A minibinder for the B5 domain of phenylalanine-tRNA ligase

The starting design is a 91-residue helical minibinder that lays its first and third helices against the B5 domain of the phenylalanine-tRNA ligase beta subunit from Geobacillus kaustophilus. Nothing here is measured: every structure and outcome is a prediction.

Target sequence: QDSVVVTVTLERINGVLGTAMSKEEVAAILSNLQFPFTEDNGTFTIHVPSRRRDIAIEEDIIEEVARLYGYDRLPA

Starting design: MTEKEKVIAEASDLAKKVIEKVDNIDEVPTSEQRLEILAELLGQLNEMRDKAKGVLPEKEFKKLEAWLNVLYMIAVLAVKRVARKAAEAAQ

Co-folded model of the target and the binder:
């Protein structure tokens, strides 16, 4: 088992970041990162590709989500 | 350019800097240097929040503040990650 599996909830992501993202918004971000995942009742189970060994815990996922969220919402 | 427009432009420039620096933080040679850069970003975000509070009406400030808080959390999470990796390397 070379892949890393990380779980994190929508509630946890929004709680840490102070955001109100839907699970669909988070799912879109994970798809853009090309991280395979499943979602059940607001819990994301994410299979981290082996080339991203820097991602190991839920906080790593939250950081990635936050960066893409922040980038997409840069003021005009 | 109005003072409000200047503040928003400055916040946008800072946001780009935060994202770029965090994205590239692993290219910085040492943990000490990484943490120094991240601490500077946190200070700059606090200064930006204070500046915006003095310029923007409450409604507009709260919208900008929520966005700046996300950027702040990006830097905080990066600090935690850098510190964790440094502790692991020392083991």

On the binder's first helix, Ser12, Lys16 and Ile19 rest against target Pro75, Leu74 and Tyr71 respectively, and Asp23 forms a salt bridge with target Arg67. On the third, Trp67 covers target Arg73 through Pro75, while Val70, Met73, Ile74 and Leu77 run a hydrophobic strip across the target's helices. Beyond them, binder Lys80, Arg81 and Arg84 meet an acidic patch formed by target Glu59, Asp60 and Glu63.

The first mutant changes alanine 15 to valine, and its predicted grip on the target is looser. Alanine, on the first helix, only grazes target Leu74, whereas valine presses against it. The branched side chain may crowd this spot, and it also suits a helix less well. The start remains the working design.

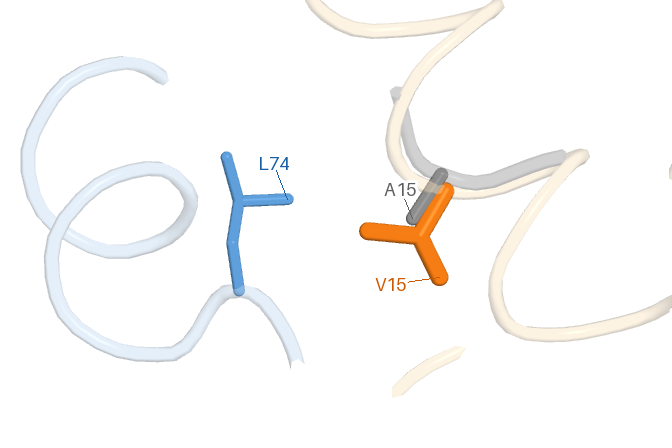
Alanine 15 to valine beside target Leu74, with the old side chain gray, the new one orange and the target blue. These views use one predicted model apiece and draw its polar contacts as dashes; the discussion ignores those that don't recur across predictions.

With lysine 16 to methionine and valine 70 to tryptophan, the binder is predicted to bind far more loosely. The original residues lie against target Leu74 and Tyr69 respectively, but the mutant has no reliable placement. Tryptophan may be too large for the valine's site, though the two effects cannot be separated. Neither mutation is kept.

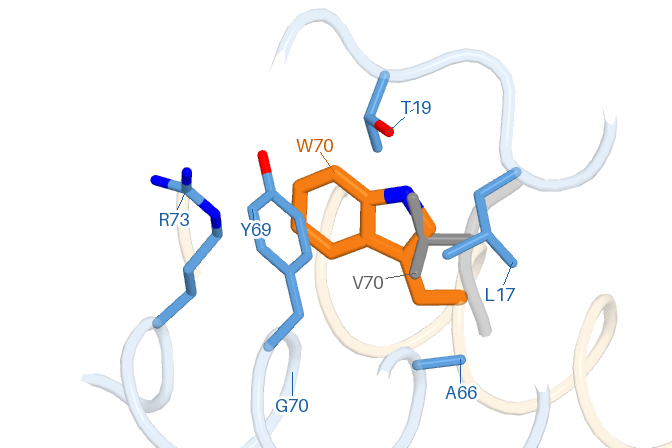
Valine 70 to tryptophan among target Leu17, Ala66, Tyr69 and Gly70.

For isoleucine 74 to threonine with valine 79 to serine, both on the third helix, the computed affinity improves. Isoleucine touches target Ala66 and Arg67, while threonine touches only Arg67. Position 79 has no lasting contact in either form. The contacts do not explain the gain or assign it to one mutation, and both enter the working design.

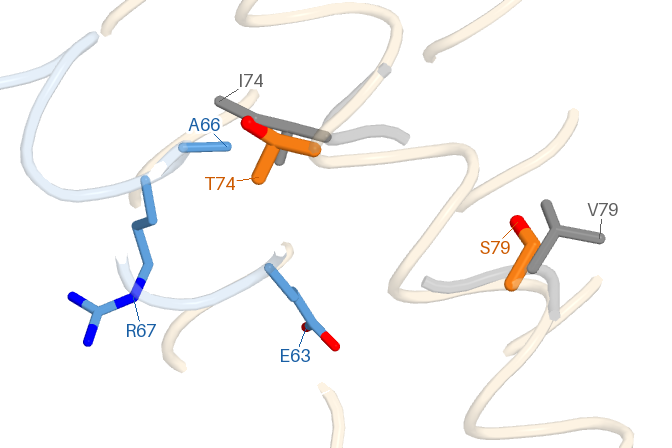
Isoleucine 74 to threonine and valine 79 to serine, with target Glu63, Ala66 and Arg67.

Changing aspartate 23 to threonine tightens the modelled grip. The salt bridge from the first helix to target Arg67 becomes a hydrogen bond. One possible reason is that a neutral partner costs less to strip of water than a charged one, so a salt bridge need not be the better contact. Thr23 is carried forward.

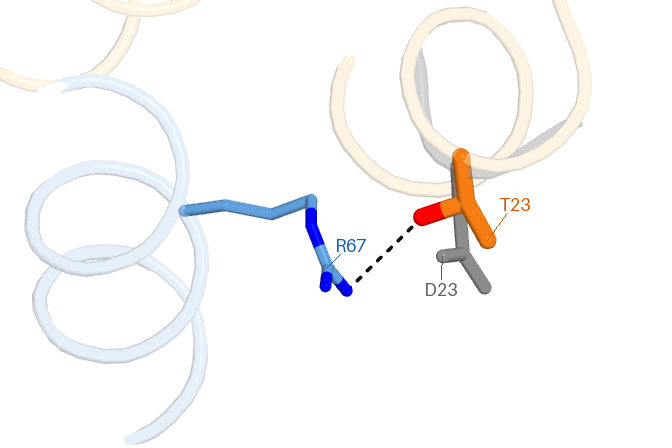
Aspartate 23 to threonine beside target Arg67.

The mutant combining alanine 15 to glycine and arginine 81 to lysine is expected to bind far more tightly. Glycine, like alanine, only brushes target Leu74. Lysine keeps the salt bridge to target Glu63 and adds one to Asp54, despite coming near the target's positive Arg52. Elsewhere, binder Ser12 gains a hydrogen bond to the backbone of target Pro75, binder Leu64 meets that proline, and binder Met73 settles against target Leu17. The extra charge pair and a closer fit of the first helix could both contribute. Both mutations join the working design.

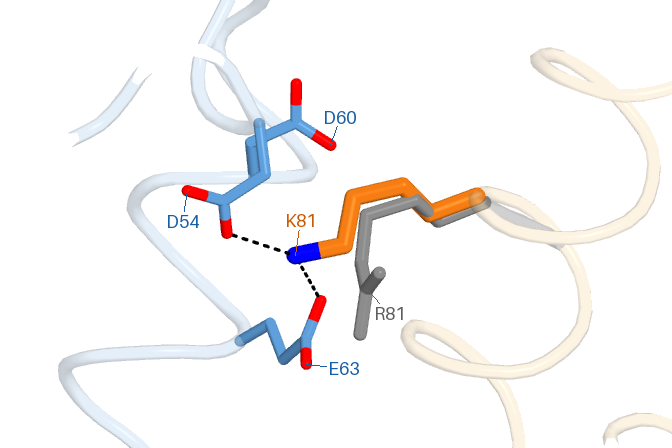
Arginine 81 to lysine with target Asp54, Asp60 and Glu63.

For tryptophan 67 to leucine with leucine 77 to asparagine, predicted affinity declines steeply. In the working design, Trp67 hydrogen-bonds to the backbone of target Gly70 and Arg73, and Leu77 nestles against target Glu59, Ile62 and Glu63. The mutant finds no dependable binding position, plausibly because it gives up both the broad tryptophan ring and a hydrophobic contact. It is set aside.

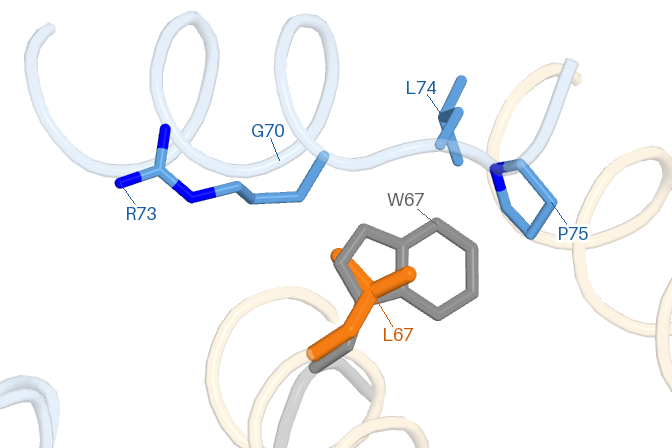
Tryptophan 67 to leucine with target Gly70, Arg73, Leu74 and Pro75.

Threonine 74 to leucine leaves the predicted grip about where it was. Leucine reaches target Glu63 and Ala66 as well as Arg67, and binder Ile19 picks up target Gly70. However, binder Met73 leaves target Leu17, and binder Lys81 lies less close to target Asp54 and Arg52. These changes may cancel, and position 74 does not appear to require a polar residue. Thr74 stays.

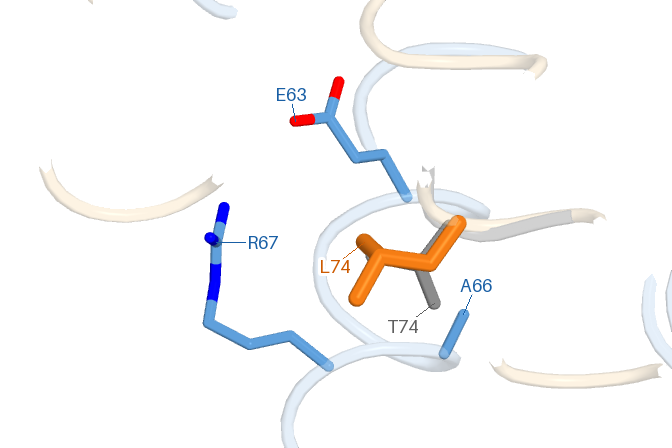
Threonine 74 to leucine with target Glu63, Ala66 and Arg67.

With tryptophan 67 to isoleucine and valine 70 to tyrosine, modelled binding is far looser. Isoleucine loses the backbone hydrogen bonds and scarcely reaches target Arg73, Leu74 and Pro75. Tyrosine keeps target Tyr69 and trades Ala66 for Leu17, Gly70 and Arg73. Neighboring contacts shift too, with binder Leu64 and Met73 losing their partners. The new ring apparently cannot replace the missing one, and the pair is dropped.

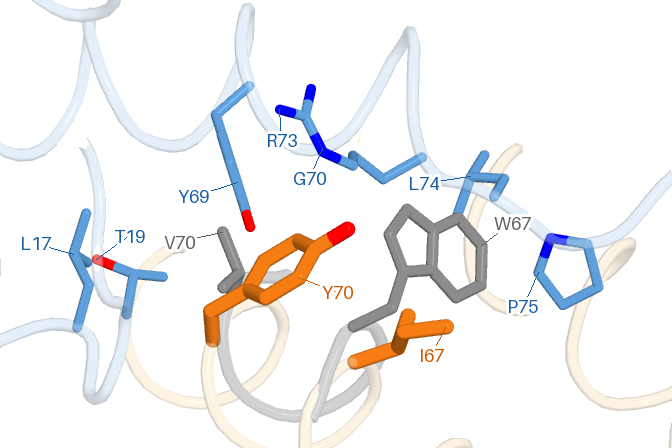
Valine 70 to tyrosine and tryptophan 67 to isoleucine, with target Leu17, Tyr69, Gly70 and Arg73 through Pro75.

For threonine 23 to glutamine, computed affinity holds steady. Glutamine preserves the hydrogen bond to target Arg67 and also lies against that residue. This suggests that either neutral polar side chain serves, and that the added packing matters little. The working design retains threonine.

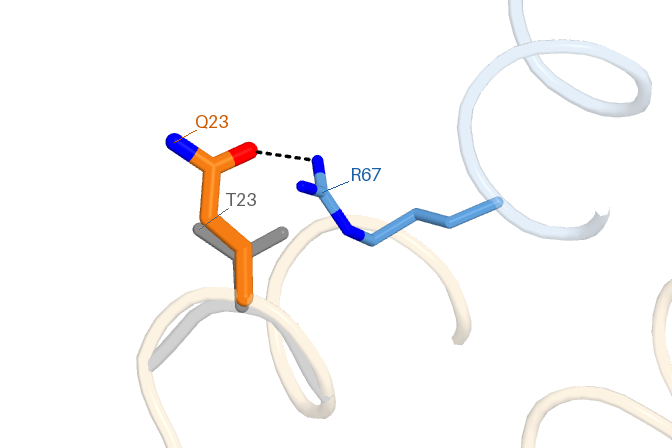
Threonine 23 to glutamine beside target Arg67.

Threonine 74 to histidine with leucine 77 to tyrosine gives a much looser predicted grip. Histidine adds target Glu63 and Ala66 to its contacts, while tyrosine exchanges target Ile62 for Val16. Binder Thr23 loses its hydrogen bond to target Arg67, and binder Lys80 its salt bridge to target Glu59. The bulkier rings may push these polar pairs out of alignment. Neither is kept.

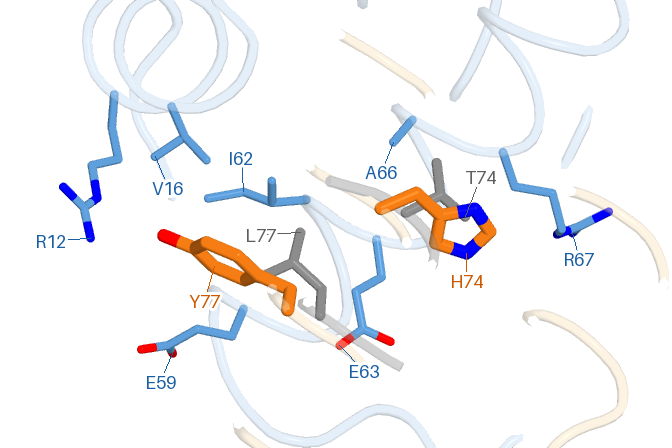
Leucine 77 to tyrosine and threonine 74 to histidine, with target Val16, Glu59, Ile62, Glu63, Ala66 and Arg67.

With isoleucine 8 to lysine and serine 12 to leucine, both on the first helix, the binder is expected to bind more loosely. Ile8 touches target Pro75, but lysine finds no regular partner. Leucine touches target Leu74 and Pro75 but cannot make serine's hydrogen bond to the proline backbone. Either loss could be responsible, and the working design is unchanged.

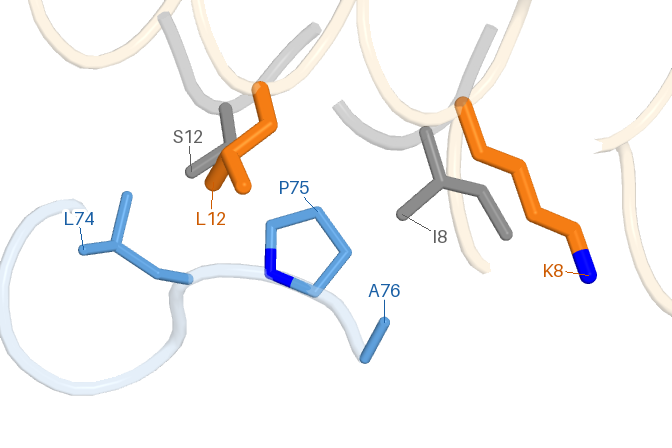
Serine 12 to leucine and isoleucine 8 to lysine, with target Leu74, Pro75 and Ala76.

For threonine 23 to aspartate with lysine 81 to leucine, predicted affinity falls sharply, and the mutant cannot be placed with confidence. Aspartate undoes an earlier gain at target Arg67, and leucine has no charge to pair with target Asp54 and Glu63. Both probably contribute, and both are rejected.

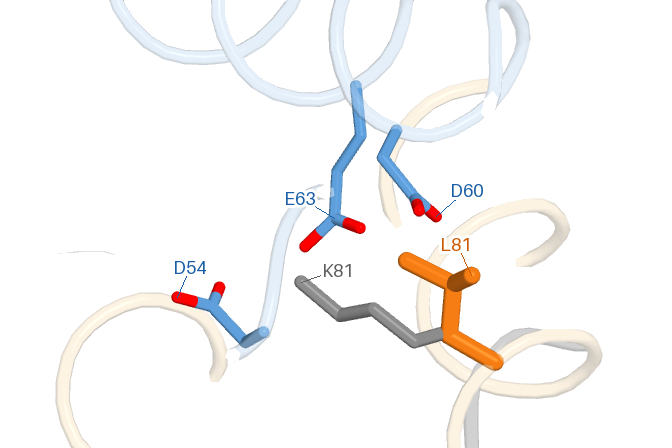
Lysine 81 to leucine, laid onto the earlier design's pose, with target Asp54, Asp60 and Glu63.

Asparagine 69 to aspartate with leucine 77 to phenylalanine greatly loosens the modelled grip. Asn69, on the third helix, hydrogen-bonds to the backbone of target Leu17. Aspartate holds no contact, perhaps because it lacks the amide's hydrogen-bond donor. Phenylalanine keeps leucine's partners and adds target Val16, but binder Lys80 loses target Glu59. That bridge also breaks in the Tyr77 mutant, hinting that a ring fits poorly here. The pair is not adopted.

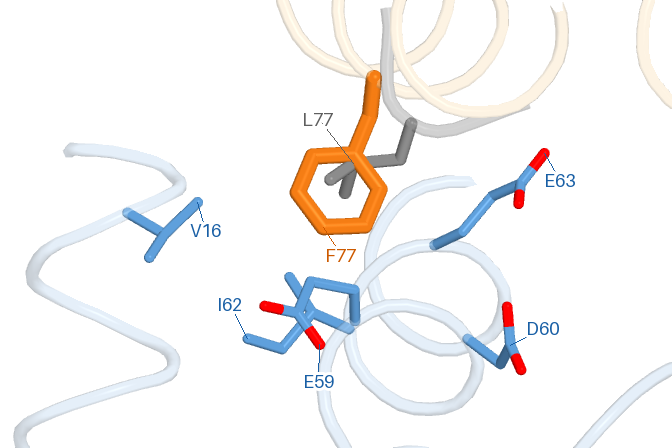
Leucine 77 to phenylalanine with target Val16, Glu59, Ile62 and Glu63.

The mutant with isoleucine 8 to glutamine and valine 22 to leucine is predicted to bind more loosely. Glutamine lets go of target Pro75, while position 22, also on the first helix, goes from grazing target Glu63 and Arg67 to grazing only Arg67. The binder also loses Ser12's hydrogen bond and the contacts of Leu64 and Met73. Both mutants lacking Ile8 suggest that hydrophobic cover on the proline helps, though neither isolates it. The working design stands.

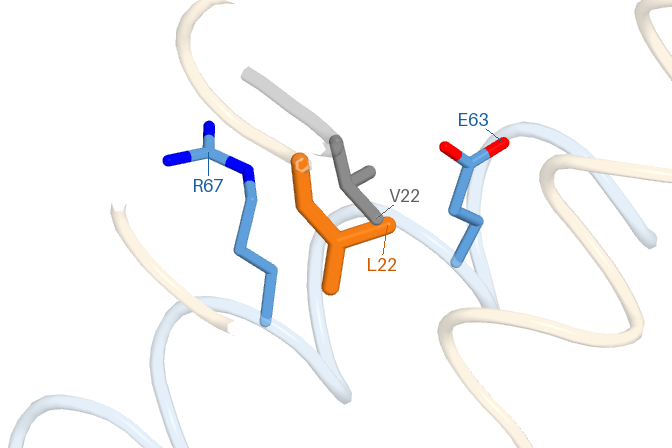
Valine 22 to leucine with target Glu63 and Arg67.

For lysine 81 to tyrosine with arginine 84 to glycine, computed affinity declines greatly, and no trustworthy bound arrangement emerges. In the working design these residues form salt bridges to target Asp54, Glu63 and Asp60, and Arg84 leans on target Ile57. Removing two positive charges likely releases the acidic patch, and glycine may also weaken the helix. Both mutations are discarded.

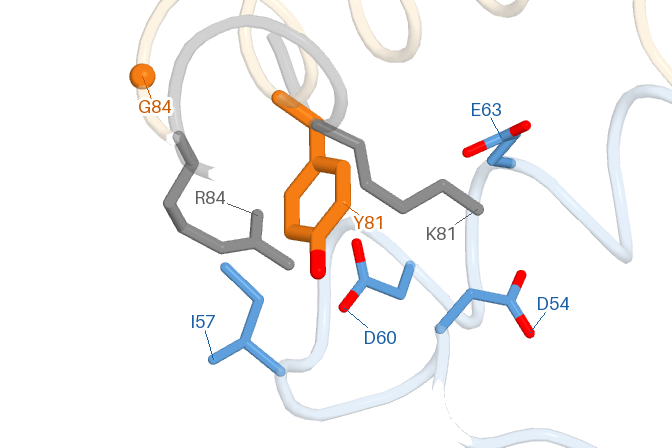
Lysine 81 to tyrosine and arginine 84 to glycine, laid onto the earlier design's pose, with target Asp54, Ile57, Asp60 and Glu63.

Valine 70 to lysine makes the predicted grip far looser. Valine sits against target Ala66 and Tyr69, whereas the mutant has no well-defined place on the target. A long, charged side chain probably cannot be accommodated in this hydrophobic contact, so Val70 stays.

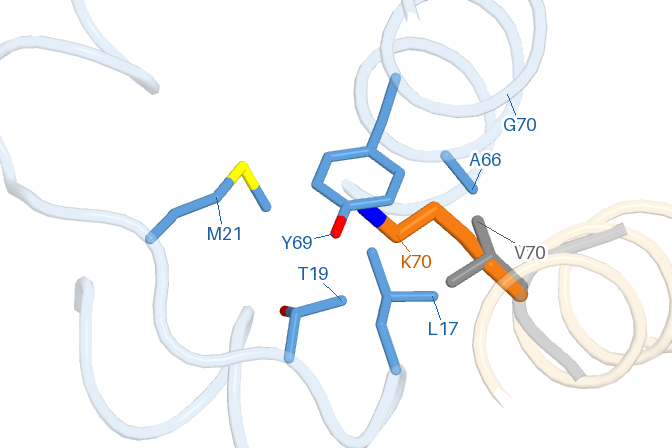
Valine 70 to lysine, laid onto the earlier design's pose, with target Leu17, Ala66, Tyr69 and Gly70.

The best design overall carries alanine 15 to glycine, aspartate 23 to threonine, isoleucine 74 to threonine, valine 79 to serine and arginine 81 to lysine. Its interface is modelled with confidence, and it is predicted to bind far more tightly than the start.

Final design: MTEKEKVIAEASDLGKKVIEKVTNIDEVPTSEQRLEILAELLGQLNEMRDKAKGVLPEKEFKKLEAWLNVLYMTAVLASKKVARKAAEAAQ

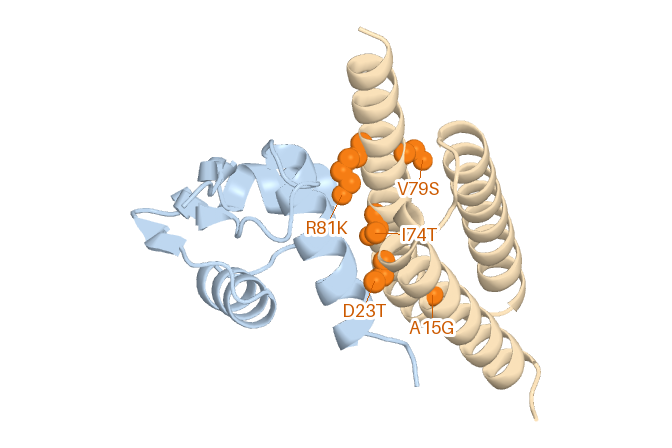
The whole final complex, with the target pale blue, the binder pale orange and side chains that differ from the start as orange spheres.

Against this target, the predictions favor a third helix with tryptophan at 67 for packing and backbone hydrogen bonds, compact valine at 70 and leucine at 77. Binder Asn69 and Met73 hold target Leu17. Positive residues at 80, 81 and 84 suit the acidic patch, with lysine at 81 reaching both target Asp54 and Glu63. On the first helix, the predictions favor hydrophobic Ile8 and hydrogen-bonding Ser12 at target Pro75, a very small residue at 15, and neutral threonine or glutamine at 23 for target Arg67. Position 74 accepts threonine or leucine.

The predictions disfavor charge or bulk at 70, aromatic or polar residues at 77, polar residues at 8, and the loss of Trp67 or the positive cluster. Much of this rests on paired mutations, so the evidence is most direct at 15, 23, 70 and 74, where single mutants show the effect.